# Antibody changes at the surface of EutN

An arginine on a strand of ethanolamine utilization protein EutN meets both chains of the starting antibody Fv, drawing an aspartate from each. Structures and outcomes here all come from computation, not from assays.

Target: MLHVTERAKEALLEKKRSANIGNANVALRLAPLSGGRLALVADSPRAGDQVVTYKESTVLLVDAELSGSILAGRTVDCRPAEDGRLEVVVTNSAA

Starting design: VH: DVQLQESGPSLVKPSQTLSLTCSVTGDSVTSNVWSWIRKFPGNRLEYMGYVDLDGDTDYNPSLKSRISITRDTSKNQYYLDLNSVTTEDTATYYCANFPPEYWGQGTLVTVSA VL: DIVLTQSPATLSVTPGNSVSLSCRASQSVQLFLHWYQQKSHESPRLLIKFAAFRLSGIPSRFSGSGSGTDFTLSINSVETEDFGMYFCQQGFSDPVTFGGGTKLEIK

Predicted starting complex, target first:
Amino acid sequence: MLHVTERAKEALLEKKRSANIGNANVALRLAPLSGGRLALVADSPRAGDQVVTYKESTVLLVDAELSGSILAGRTVDCRPAEDGRLEVVVTNSAA
Amino acid sequence: DVQLQESGPSLVKPSQTLSLTCSVTGDSVTSNVWSWIRKFPGNRLEYMGYVDLDGDTDYNPSLKSRISITRDTSKNQYYLDLNSVTTEDTATYYCANFPPEYWGQGTLVTVSA
Amino acid sequence: DIVLTQSPATLSVTPGNSVSLSCRASQSVQLFLHWYQQKSHESPRLLIKFAAFRLSGIPSRFSGSGSGTDFTLSINSVETEDFGMYFCQQGFSDPVTFGGGTKLEIK
């Protein structure tokens, strides 16, 4: 299971709202890019997803293979980048 | 449902710029990571690059001096520009998300004098 | 660049038989290896992502295995609709690369 910090859940909720995702069935999905980068994409839930909720909203979807294998036991955190964008990082579970 | 459709010229002369459009329906161009991929004669696929949600791009180094991927949020489209083409750029060009799951139908571009 | 070597280049098979397609990476891509099918005059279709995760709607006769550098796509009891090209793709390291493909054809 992939862990998500409280501040990341808050930041993801704000990102979902500002990204104008109005469809209740659409949320942000963690998308690994090549070279170790991470992105957030709009997507609908898929079978086996880890679903992260915060304040009764779905704030993150994670593919089963990512959460159960590739990233298992790690932590998602979020911090502001220099340009005001949201930087999504995955760290070890040293919480 | 997400649908992607390539459009642009089917014939381009050497040294010109190849310009293609991908029209996105069923999703916003700002809500995904959008890719260009091409398939050469002989079934070789090459990943060309992407544009992400924030408009940042990443390009295959083999194309980096010649490629540009941009988008227009008001038209819900993203674009490929490939400069200084040669006959070796003859290929079927596809737009797709990333990792590629939804693909356009592809458009054959022939580079010929 | 990570080179993905697919073998064999061509597989001739009688429908009903099972086959295995190999994809070998020049260096580890961990589990970031995906499999595509492309039939004549169609766009590629994602079958398997992350080495073994079959997408919804893909027949259960398709399965993937492997990690690191050595990956296999298996098709149990090949059907006539399965003939075409199969490509592997790594998304671990820049740039994203594809294998050279395996053509699955009727014997």

HC and LC mark the binder's heavy and light chains, each numbered sequentially; residues without either label are the target's. The arginine is Arg37. Each trial builds on, and is compared with, the best design so far.

## Trial 1: HC N32D, HC D54M, LC F32Y

Is this variant predicted to bind worse?

Result: Yes, far worse. HC Met54 gives up the aspartate's salt bridge with Lys15 and hydrogen bond to Arg85. HC Asp32 puts a charge against nonpolar Val41, and LC Tyr32 keeps Ile70 but loses Pro32. Any of these could contribute.

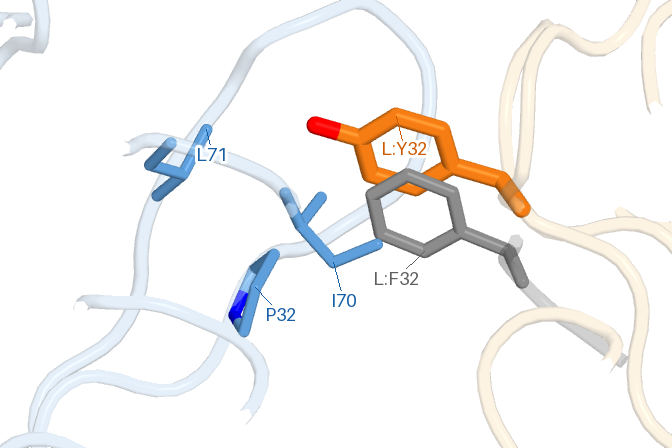
LC F32Y near Pro32, Ile70 and Leu71, with the old side chain gray, the new orange and target residues blue. Here and below, any dashes link polar atoms that lie close in one sampled model; a bond that most other predictions lack is treated as absent in the text.

## Trial 2: HC F98L, LC L31H

Do these changes improve predicted binding?

Result: It appears not; it worsens. HC Leu98, in CDR-H3, still rests on Leu33, but LC His31 scarcely reaches Ile70, which the leucine covered. Reduced nonpolar contact may outweigh the salt bridges gained elsewhere.

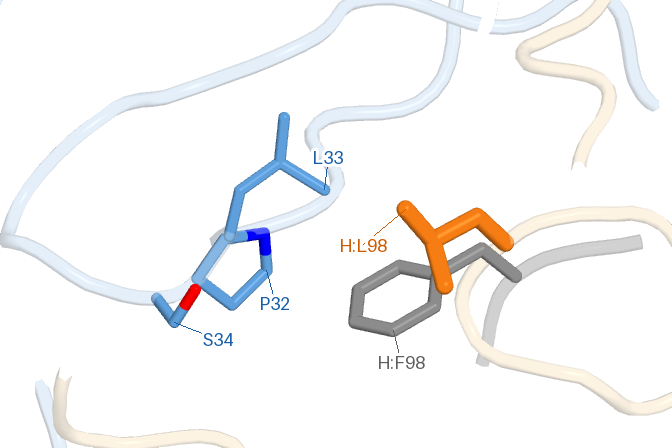
HC F98L beside Pro32, Leu33 and Ser34.

## Trial 3: HC D58A, LC G91E

Is this pair an upgrade for predicted binding?

Result: No, it's a downgrade. HC Ala58 cannot form the salt bridge with Arg37, a plausible cost. LC Glu91 gains a backbone hydrogen bond with Ser34, but the pair still loses ground.

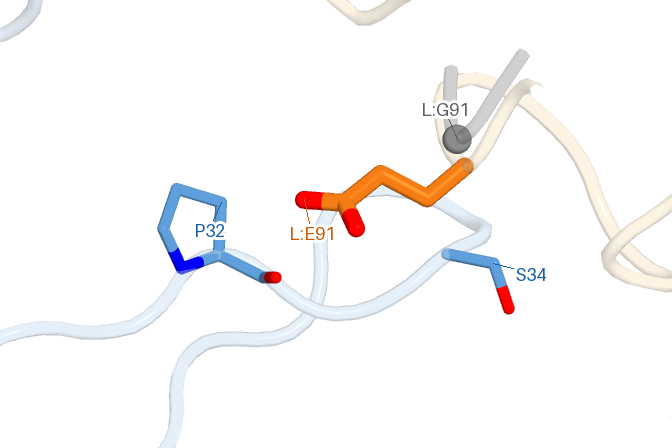
LC G91E near Pro32 and Ser34.

## Trial 4: HC N32D, LC F32L, LC V96G

How does predicted binding shift, if at all?

Result: It shifts sharply downward. The model cannot place this variant reliably, so its contacts are unknown. HC N32D has now appeared in two large losses, hinting that charge beside Val41 is unwelcome, though it is never tested alone.

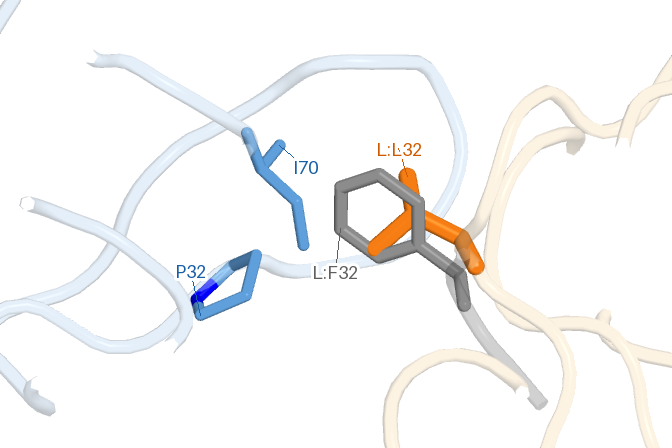
LC F32L with Pro32 and Ile70.

## Trial 5: HC S31H, HC F98W, LC F32S

Would this variant be expected to bind less well?

Result: No, it would bind better, and all three changes carry forward. HC His31 keeps the backbone hydrogen bond with Ala42 and adds packing there. HC Trp98 retains Leu33 and hydrogen-bonds to the Pro32 backbone, which a phenylalanine ring cannot do. These gains seem to outweigh LC Ser32 letting go of Pro32 and Ile70.

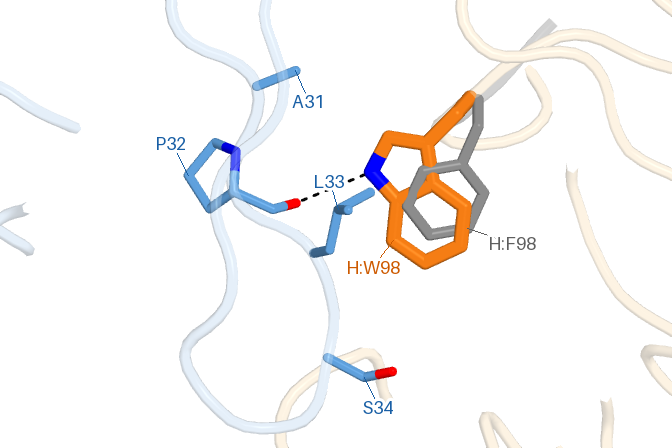
HC F98W beside Ala31, Pro32, Leu33 and Ser34.

## Trial 6: HC L53I, HC D58Y, LC F50R

What is the expected effect on binding?

Result: Essentially none, so the changes are dropped. HC Ile53 trades Val41 for Leu40, and HC Tyr58 replaces the Arg37 salt bridge with packing. LC Arg50 loses Ile70 but pairs with Glu65. Gains and losses may cancel.

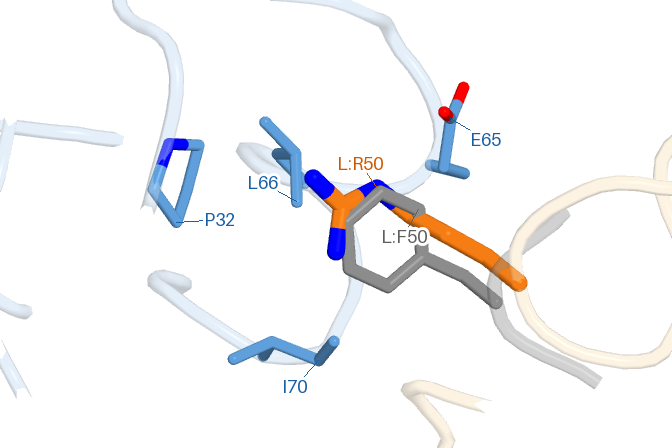
LC F50R near Pro32, Glu65, Leu66 and Ile70.

## Trial 7: HC L53M, LC G91L

Is this variant worse in predicted binding?

Result: No, it's better, and both changes are kept. HC Met53, in CDR-H2, holds Val41 and also reaches Leu28; its long, flexible side chain may suit this nonpolar patch. LC Leu91 only brushes Leu33, Ser34 and Gly35, while LC Phe53 gains contact with Ser69.

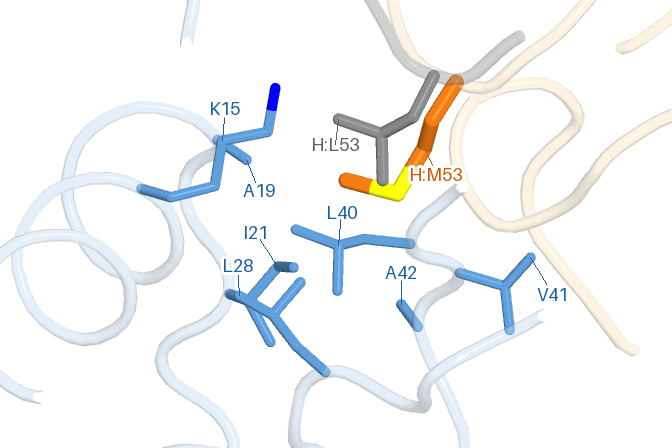
HC L53M among Lys15, Ala19, Leu28, Leu40 and Val41.

## Trial 8: LC F50L, LC D94N

Is the binder predicted to improve with this pair?

Result: It appears not; binding worsens. LC Leu50 preserves the phenylalanine's contacts with Glu65, Leu66 and Ile70. LC Asn94 still hydrogen-bonds to Ser34 but, being neutral, loses the Arg37 salt bridge, the likelier cause.

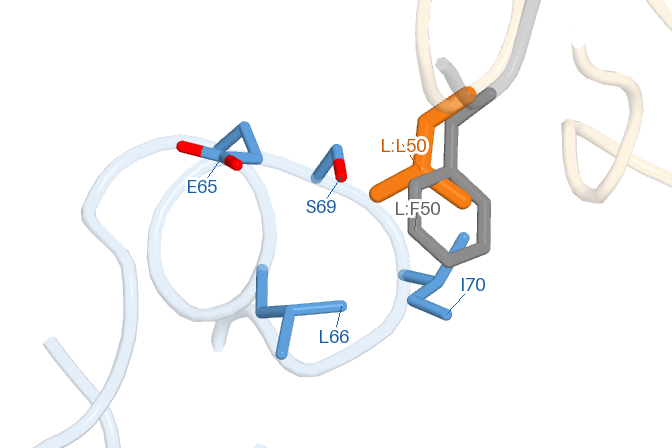
LC F50L against Glu65, Leu66, Ser69 and Ile70.

## Trial 9: HC H31S, HC M53L, LC D94E

Are these changes a predicted upgrade?

Result: No, they're a large downgrade. The HC reversions remove packing on Ala42 and Leu28. LC Glu94 keeps the Arg37 salt bridge and Ser34 hydrogen bond, but the longer side chain no longer nestles against Ser34.

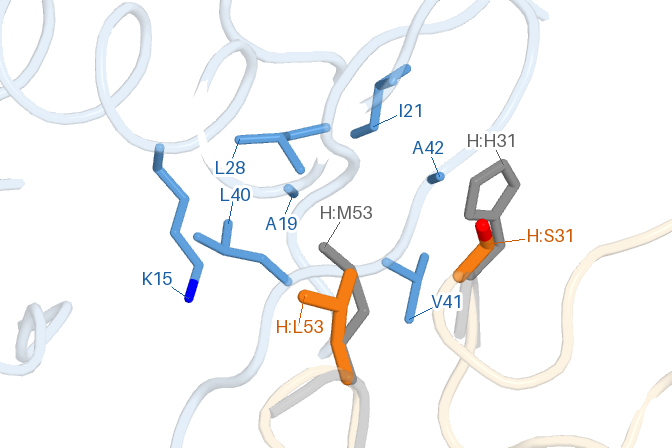
HC M53L and HC H31S near Leu28, Val41 and Ala42.

## Trial 10: HC H31S, HC M53L

Which way, if any, does predicted binding move?

Result: It moves downward. The same packing disappears, as does the salt bridge from HC Glu101 to Arg46. The drop is smaller than in trial 9, which differs only by LC D94E, suggesting that length matters there as well as charge.

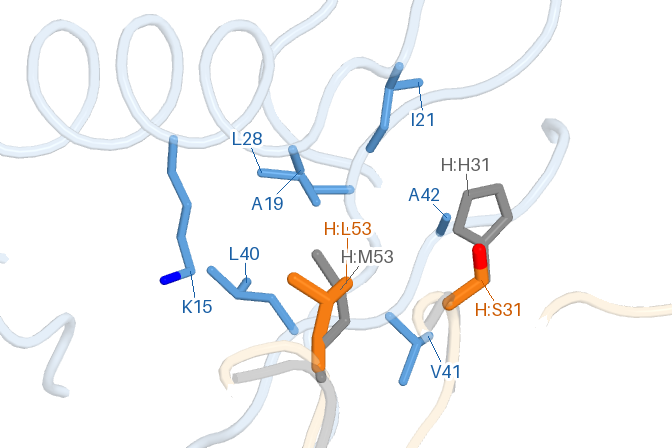
HC M53L and HC H31S with Leu28, Leu40, Val41 and Ala42.

## Trial 11: HC Y50A, HC D56E

Would this pair be predicted to bind less well?

Result: No, about as well, and neither change is kept. HC Ala50 abandons Leu33 and the hydrogen bond to Arg37. HC Glu56 exchanges the Arg85 salt bridge for packing and sits near like-charged Asp83. The contacts do not explain why this costs so little.

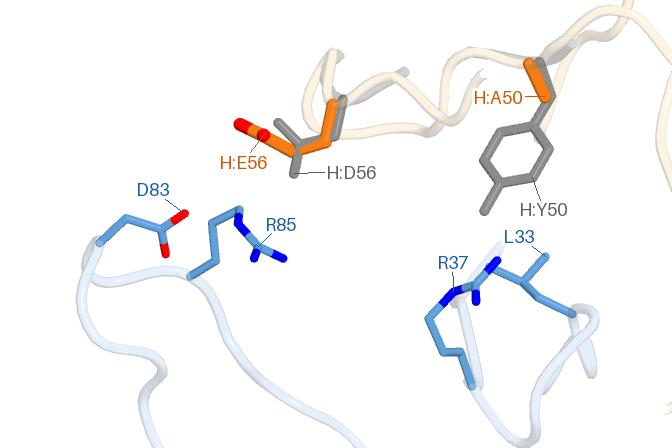
HC D56E and HC Y50A near Leu33, Arg37, Asp83 and Arg85.

## Trial 12: HC D56I, HC E101D, LC F92L

What should these changes do to binding?

Result: They are expected to enhance it, and all three carry forward. HC Ile56 packs on Arg85 in place of a salt bridge. HC Asp101 keeps the Arg46 pairing, and LC Leu92 the backbone hydrogen bond with Gly35. HC Trp98 moves from Leu33 onto Arg29, Ala31 and Pro32, and LC Lys49 escapes repulsion from Arg46. This resettling may explain the gain, but no single change can be credited.

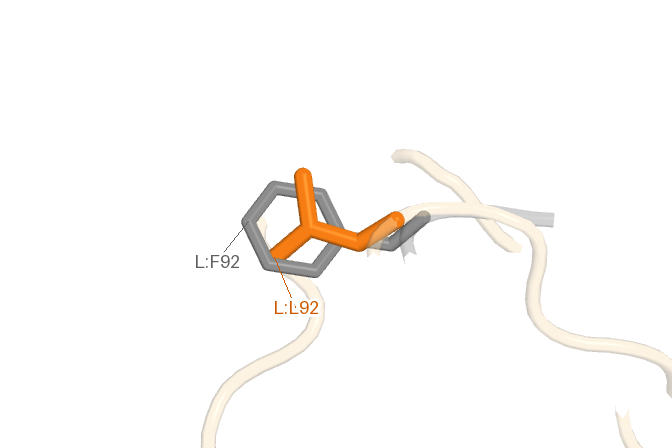
LC F92L, with no target residue close enough to draw.

## Trial 13: HC V33T, HC I56V, LC F50Q

Is predicted binding worse for this variant?

Result: Yes, much worse. HC Thr33, like the valine, only grazes the target, and HC Val56 retains Arg85. Polar LC Gln50 trades Leu66 for Glu65. HC Trp98 slips back to Leu33 and the LC Lys49 repulsion returns, so undoing the previous rearrangement may be the cost.

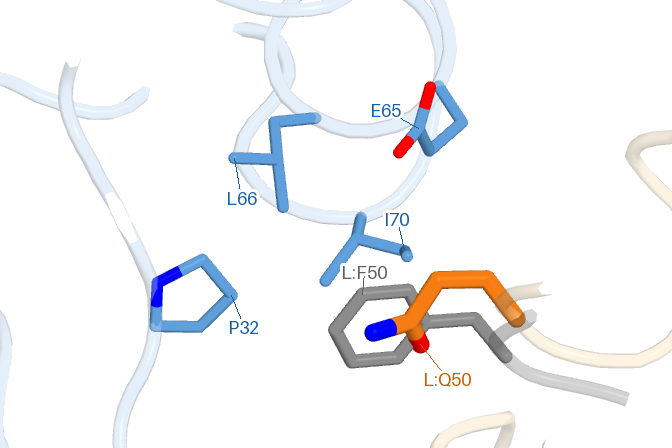
LC F50Q near Pro32, Glu65, Leu66 and Ile70.

## Trial 14: HC D58R, HC W98M

Does this pair improve the binder in the model?

Result: It appears not; predicted binding weakens. HC Arg58 turns attraction to Arg37 into repulsion. HC Met98 lies on Leu33 and Ser34, losing the tryptophan's broad packing and its hydrogen bond to Pro32. Both changes plausibly hurt.

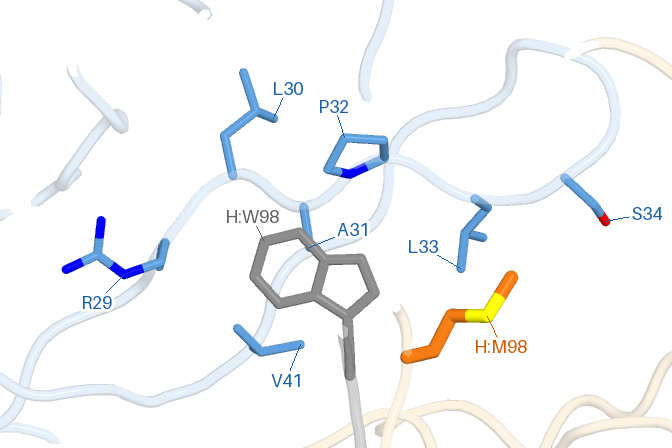
HC W98M with Arg29, Ala31, Pro32, Leu33, Ser34 and Val41.

## Trial 15: LC F50M, LC F53Q

Is this variant an upgrade in expected binding?

Result: No, it's a downgrade. In CDR-L2, LC Met50 keeps Ile70 but loses Leu66, while LC Gln53 leaves Ser69 and hardly meets Glu65. LC Lys49 also loses its Glu65 salt bridge. The two rings probably cover this helical patch better.

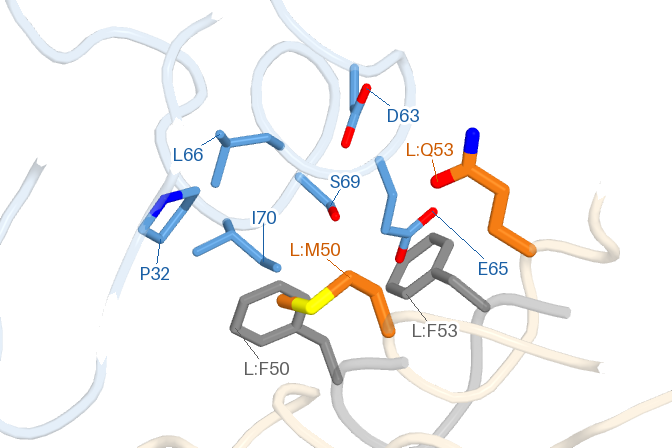
LC F50M and LC F53Q near Glu65, Leu66, Ser69 and Ile70.

## Trial 16: HC H31S, HC M53F, HC W98N

How do these changes shift predicted binding, if at all?

Result: Steeply downward. HC Ser31 loses packing on Ala42. HC Phe53 adds Lys15, Ala19 and Ala42 but gives up Leu28. HC Asn98 preserves the Pro32 hydrogen bond yet loses the tryptophan's packing, suggesting that the bond alone is not enough.

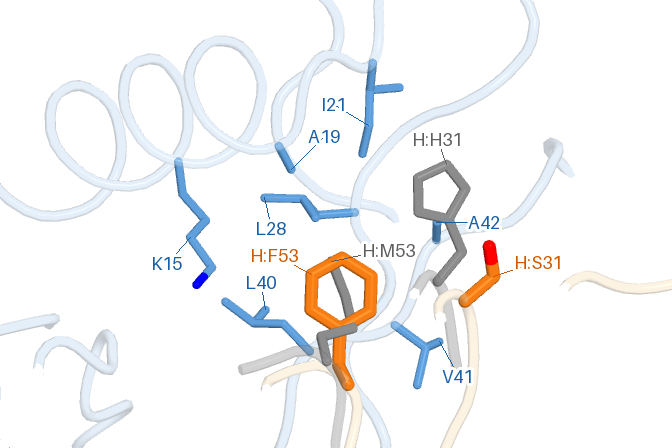
HC M53F and HC H31S among Lys15, Ala19, Leu28, Val41 and Ala42.

## The best design

The trial 12 design is best overall, with a confidently modelled interface and far better predicted binding than the start. It carries HC S31H, L53M, D56I, F98W and E101D, plus LC F32S, G91L and F92L.

Final design: VH: DVQLQESGPSLVKPSQTLSLTCSVTGDSVTHNVWSWIRKFPGNRLEYMGYVDMDGITDYNPSLKSRISITRDTSKNQYYLDLNSVTTEDTATYYCANWPPDYWGQGTLVTVSA VL: DIVLTQSPATLSVTPGNSVSLSCRASQSVQLSLHWYQQKSHESPRLLIKFAAFRLSGIPSRFSGSGSGTDFTLSINSVETEDFGMYFCQQLLSDPVTFGGGTKLEIK

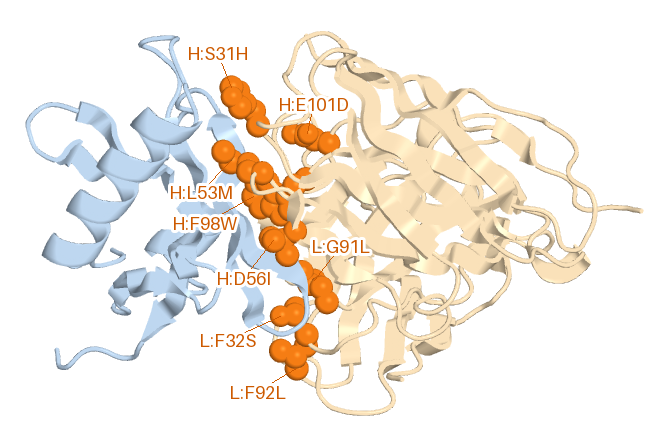
The whole complex, with the target pale blue, the binder pale orange and side chains differing from the start as orange spheres.

## What this target wants

Since changes came in groups, these preferences are inferences. The predictions favor broad packing on the target's strands: tryptophan at HC 98 against Arg29, Ala31, Pro32 and Val41, methionine at HC 53 reaching Leu28, and histidine at HC 31 on Ala42. Around Leu66, Ser69 and Ile70, they favor leucine at LC 31 and phenylalanines at LC 50 and 53, although arginine at LC 50 is tolerated in one combination.

The favored design also meets basic residues with aspartates: LC 94 and HC 58 for Arg37, HC 54 for Lys15, and HC 101 for Arg46. Arg85 accepts nonpolar packing from HC 56, and the aromatic rings at LC 32, LC 92 and HC 50 appear dispensable.

The predictions argue against shrinking HC Trp98, lengthening or neutralizing LC Asp94, placing alanine or a positive charge at HC 58, and putting aspartate at HC 32 beside Val41.